Client: What is the target, and where does the binder sit?

Consultant: It is a TfoX/Sxy family protein from an unclassified Brevundimonas, possibly a single domain. The site centres on a strand near its N-terminus, flanked by other strands and loops.

The target sequence is: MIFALLDDGVVWLKGDDALGEAFVAAGSRPFTFPTKDGRTMSMSYWTLPETALDDPEEAVAWARRSLEVAVKKASGKKPRPVT

The starting design, an 89-residue minibinder, is: PRRIYIRPERGAPFAVDFTRDERRLLARLARRLRRRFRGVIVTARRRGDLYIFILRLPSGRTLIAISPDGDPDLDELERAFIGLAARNQ

The binder's third strand pairs with target Phe3, Ala4 and Leu6, while its second helix covers Leu5, Trp12, Phe31 and Met43. All structures and binding outcomes here are model predictions, not measurements.

Client: What happens in the first trial, L63Y with L84M?

Consultant: It ranks better and becomes the baseline, the design that subsequent mutations build on. Tyr63, in the binder's third strand, still lies against target Asp7, and helical Met84 keeps leucine's contacts with target Leu5, Asp7 and Phe31. Unchanged partners leave the gain unexplained, and neither mutation can take sole credit.

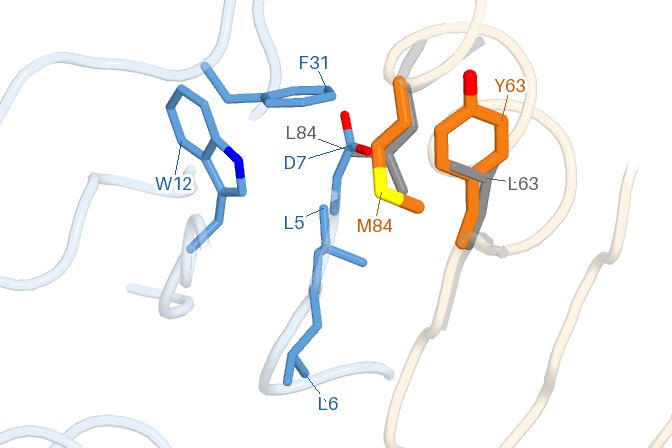
L84M and L63Y near target Leu5, Asp7 and Phe31, with old side chains gray, new ones orange and target residues blue. These views use one predicted model apiece and draw its polar contacts as dashes; a bond that most other predictions lack is treated as absent in the text.

Client: And R36K with Y63R?

Consultant: That ranks far worse. Position 36, in the binder's first helix, makes no lasting contact either way. Arg63 only grazes target Leu6 and Asp7, so the ring's packing is probably missed, and the opposite charge yields no salt bridge.

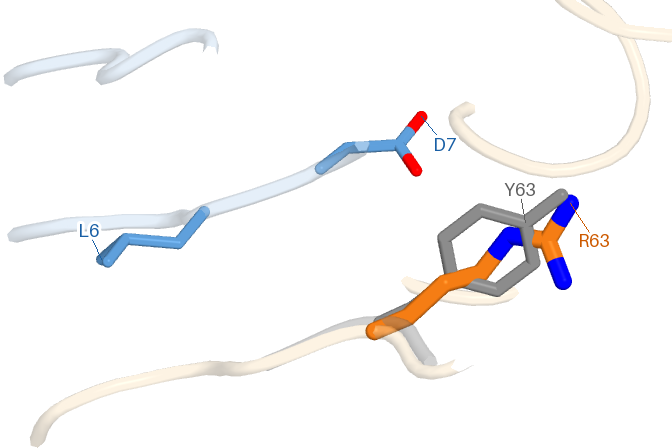
Y63R beside target Leu6 and Asp7.

Client: How about Y63V with A86L?

Consultant: The pair is inferior by the score. Val63 still meets target Asp7, but Leu86, in the second helix, keeps only Phe33 of alanine's target partners, Phe33 and Pro34. Binder Arg61 also loses its salt bridge to target Asp8. Either mutation could be responsible.

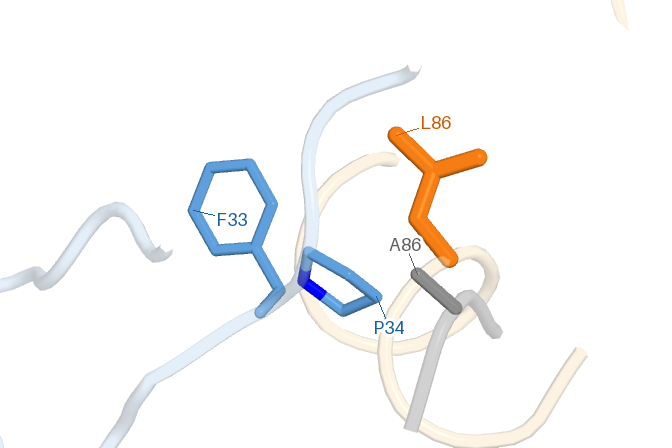
A86L beside target Phe33 and Pro34.

Client: What do I66M and R87V do?

Consultant: They rank worse. Met66 preserves isoleucine's strand pairing and packing. Binder Arg87 lies along target Trp12, Phe31, Thr32 and Phe33 and hydrogen-bonds to the Thr32 backbone, whereas short valine reaches only Phe33. That loss is the likelier cause.

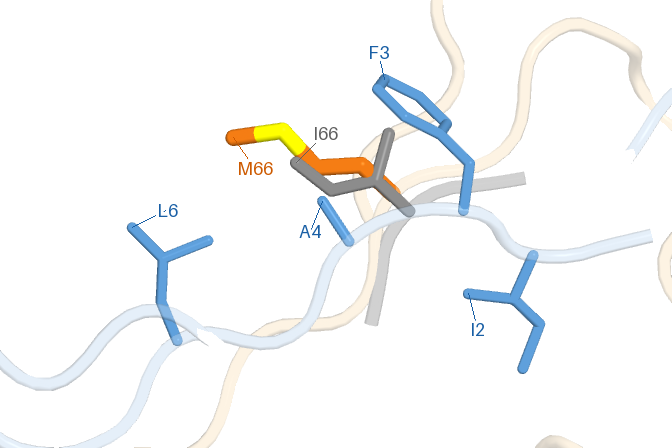
I66M among target Ile2, Phe3, Ala4 and Leu6.

Client: And I66V alone?

Consultant: It ranks about level, so the baseline keeps Ile66. Valine loses contact with target Leu6 but retains the backbone hydrogen bonds to Phe3 and Ala4, which may matter more here than the extra carbon.

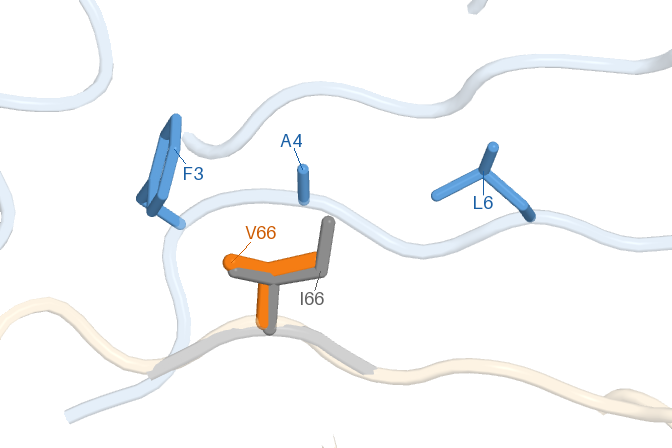
I66V near target Phe3, Ala4 and Leu6.

Client: What about P72A with A80Y?

Consultant: By the score, that is far inferior. Binder loop position 72 only brushes target Met1 and Ile2 either way. Helical Ala80 sits against target Leu5 and Met43, and tyrosine trades Met43 for Phe31. Despite new contacts at the target's N-terminus, the ring may be too bulky, or the loop may miss proline's rigidity.

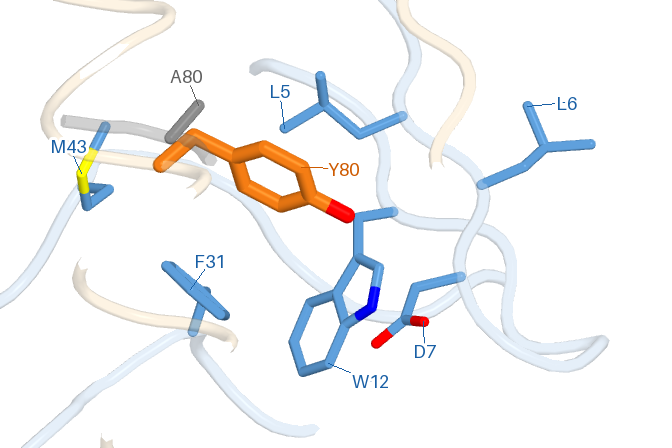
A80Y near target Leu5, Phe31 and Met43.

Client: How does T62Y fare?

Consultant: It ranks far worse. Like threonine, this strand tyrosine hardly contacts target Leu6 and Asp7, yet the binder moves on the target and its Arg61 loses salt bridges to Asp7 and Asp8. The ring may be hard to accommodate in the original arrangement.

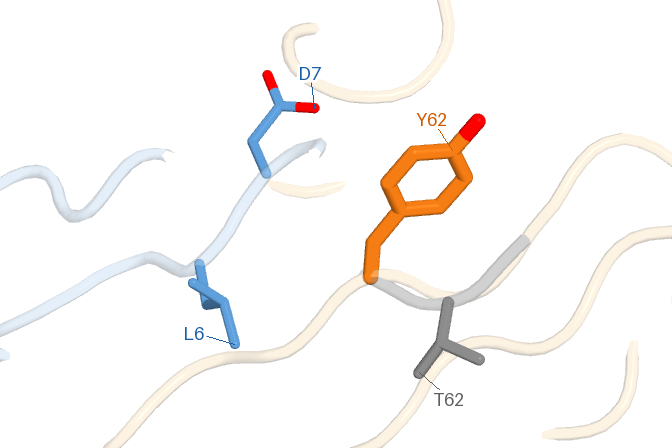
T62Y beside target Leu6 and Asp7.

Client: And N88K?

Consultant: The design ranks worse. Asn88, in the second helix, hydrogen-bonds to target Asp7. Lysine instead forms a salt bridge with Asp8, which binder Arg61 gives up. It apparently sacrifices a well-placed bond to compete for an acid that already has a partner.

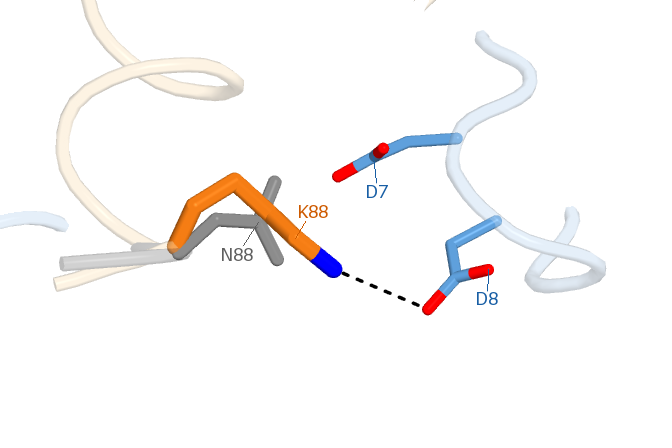
N88K near target Asp7 and Asp8.

Client: What comes of A65F with L77G?

Consultant: The result is far inferior by the score. Strand residue Phe65 adds target Leu5 to alanine's contact with Ile2, but Gly77 gives up leucine's hold on Ile2, and the binder settles differently. The ring may crowd the interface, while glycine may loosen the helix.

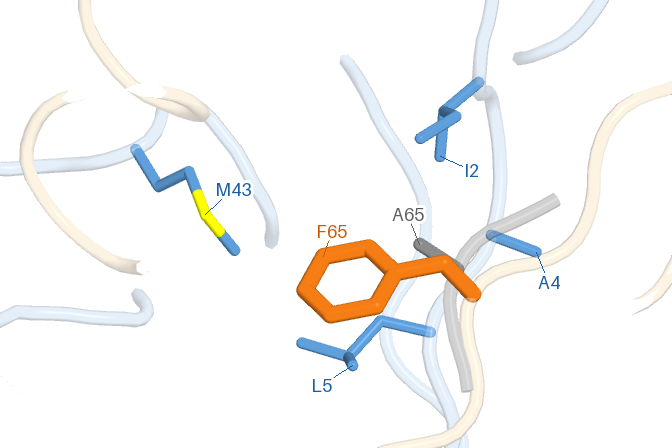
A65F among target Ile2, Ala4, Leu5 and Met43.

Client: And T62K?

Consultant: The ranking is essentially unchanged, and Thr62 stays. Lysine, like threonine, only skims target Leu6 and Asp7. This peripheral position seems to accept a flexible chain more readily than a bulky ring.

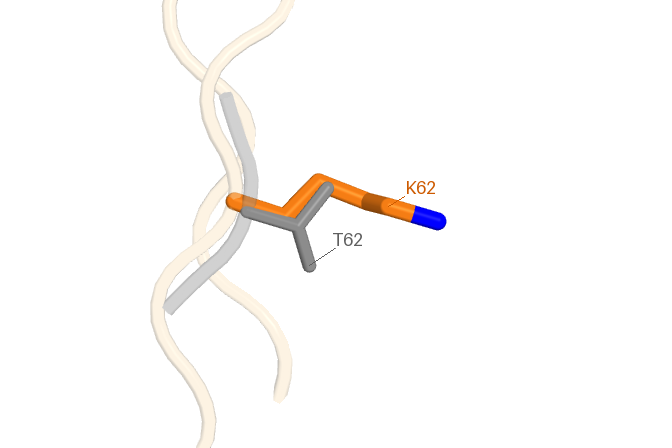
T62K, with no target residue close enough to be drawn.

Client: What about E76Q with N88L?

Consultant: Together they rank far worse. Helical Gln76 remains against target Ile2 but loses glutamate's salt bridge to Lys14 and hydrogen bond to Tyr45. Leu88 cannot hydrogen-bond to target Asp7. Both ends of the helix shed polar contacts, and either loss could matter.

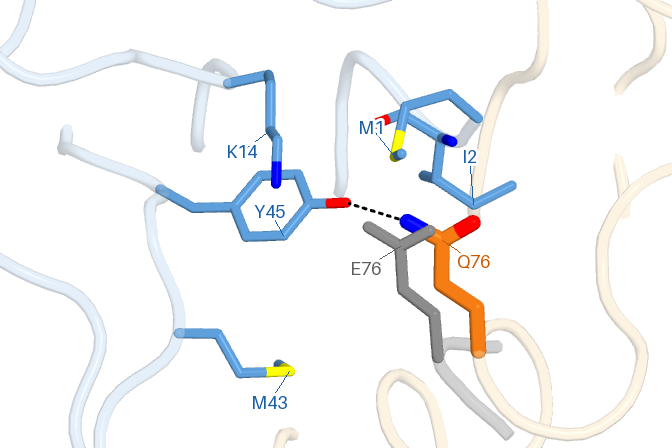
E76Q near target Ile2, Lys14 and Tyr45.

Client: How does P68A do?

Consultant: It is superior by the score and becomes the baseline. Pro68, in the loop after the third strand, rests against target Leu67 and Val71. Alanine instead contacts target Met1 and Phe3 and forms a backbone hydrogen bond with Met1, which binder Asp69 now also engages. Unlike proline, alanine has a backbone NH, which plausibly lets the strand pairing extend.

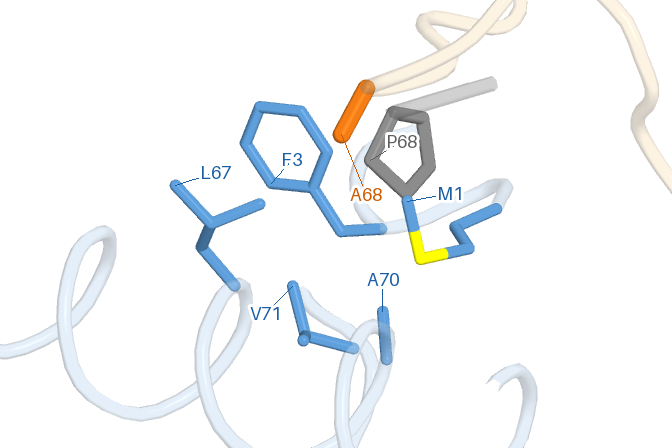
P68A near target Met1, Phe3, Leu67 and Val71.

Client: And R61K with A86V?

Consultant: They rank about even with the baseline and are not kept. Lys61 loses arginine's salt bridges to target Asp7 and Asp8, and Val86 keeps target Pro34 but not Phe33. Those bridges may therefore be dispensable, unless valine compensates.

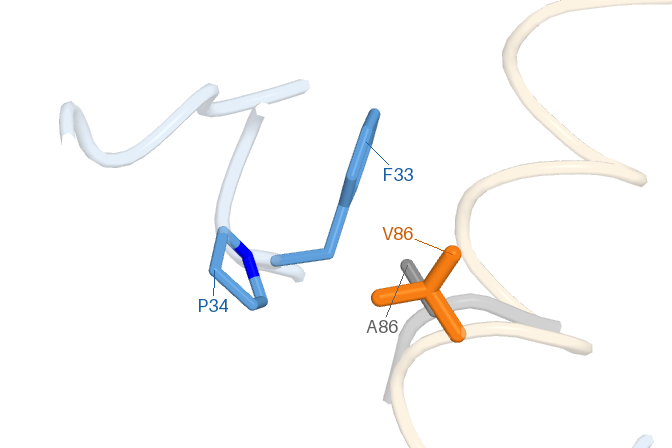
A86V beside target Phe33 and Pro34.

Client: What about A65V with G83A?

Consultant: This pair ranks better and is carried forward. Both original residues make only glancing contact. Now Val65 sits against target Ile2 and Leu5, and helical Ala83 against Phe31, Phe33 and Met43. Some contacts lapse elsewhere, but these small additions probably fill hydrophobic gaps, with each also suiting its strand or helix. Their contributions cannot be separated.

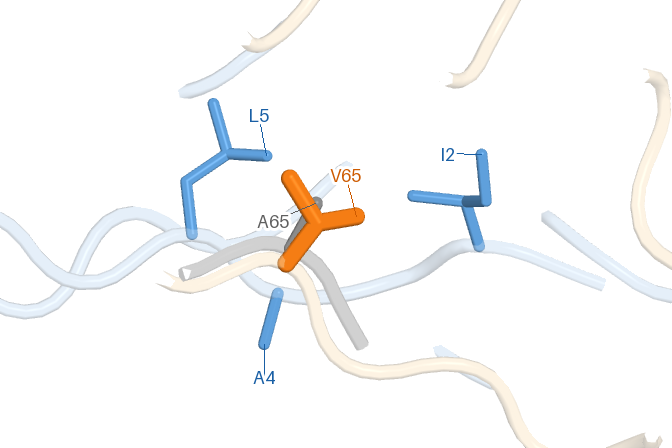
A65V beside target Ile2, Ala4 and Leu5.

Client: And S67A with N88D?

Consultant: That ranks far worse. Strand residue Ala67 still touches target Ile2 but lacks serine's hydrogen bond to the Met1 backbone, and binder Asp69 also lets go of Met1. Asp88 replaces the hydrogen bond to target Asp7 with a nearby like charge. Both changes plausibly hurt.

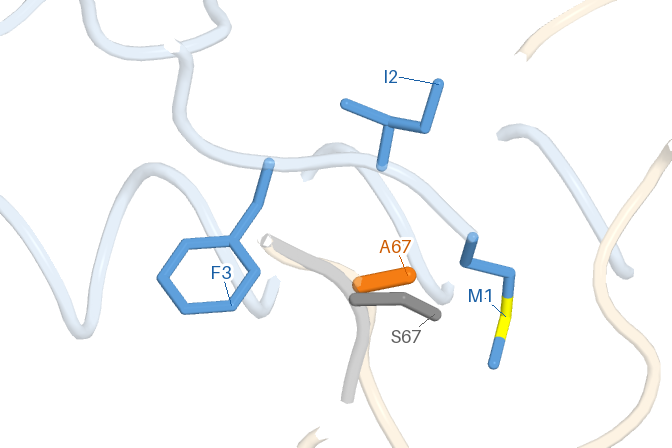
S67A near target Met1, Ile2 and Phe3.

Client: How does Y63W compare?

Consultant: It is far inferior by the score. Tryptophan keeps the contact with target Asp7 and even adds a hydrogen bond, but binder Ser67 and Pro72 lose target Ile2, and Met84 loses target Leu5. The larger ring may disturb packing across the interface.

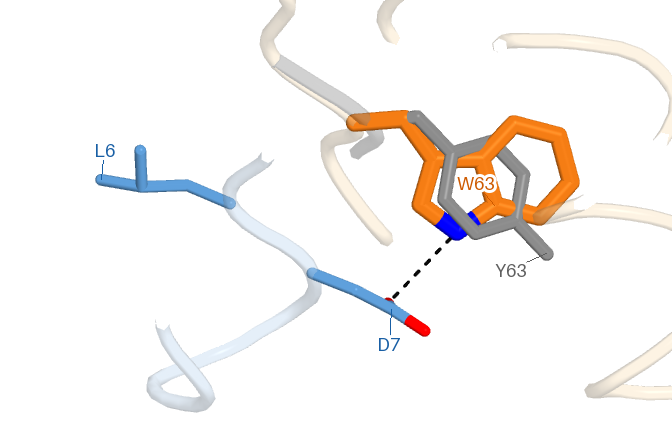
Y63W beside target Leu6 and Asp7.

Client: And A83P?

Consultant: It ranks far worse. Proline retains target Phe31 and Phe33 but loses Met43, while binder Ile66 and Ala86 come away from target Leu6 and Phe33 respectively. Unable to donate a backbone hydrogen bond, proline probably distorts the helix.

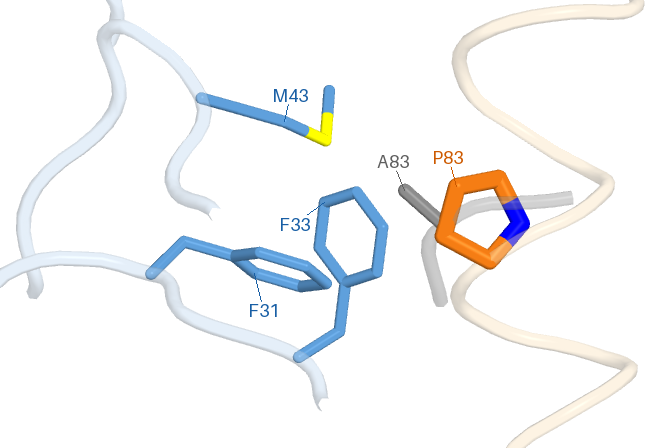
A83P among target Phe31, Phe33 and Met43.

Client: Which design is best overall, and what does this target want?

Consultant: The best carries L63Y, A65V, P68A, G83A and L84M. It ranks far better than the start, with a confidently predicted interface.

Its sequence is: PRRIYIRPERGAPFAVDFTRDERRLLARLARRLRRRFRGVIVTARRRGDLYIFILRLPSGRTYIVISADGDPDLDELERAFIAMAARNQ

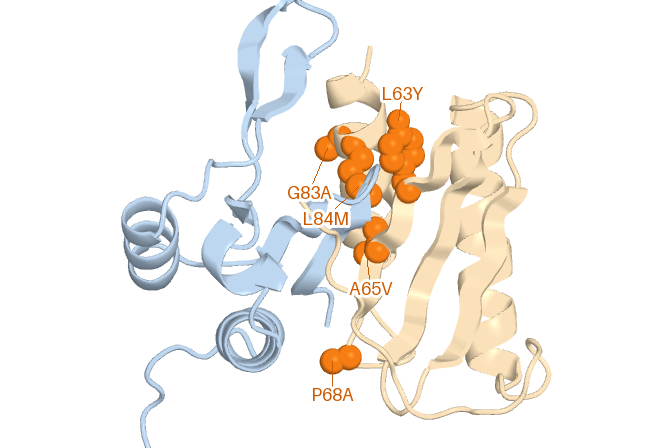
The final complex, with the target pale blue, the binder pale orange and side chains that differ from the start as orange spheres.

Consultant: The predictions favor a binder strand paired with the target's N-terminal strand through Ile64 and position 66, where isoleucine or valine serves, and extended to target Met1 by Ser67, Ala68 and Asp69. They favor modest hydrophobic side chains, with Val65 against target Ile2 and Leu5, and Ala83 and Met84 against Phe31, plus Tyr63 beside target Asp7. Polar partners also appear worth keeping: binder Glu76 for target Lys14, Arg87 for the Thr32 backbone, and Asn88 for Asp7.

The clearest things to avoid are tyrosine at binder position 62, tryptophan at 63, proline at 68 or 83, and lysine at 88. Evidence from paired mutations also cautions against large rings at 65 or 80, glycine at 77, and an acid facing target Asp7.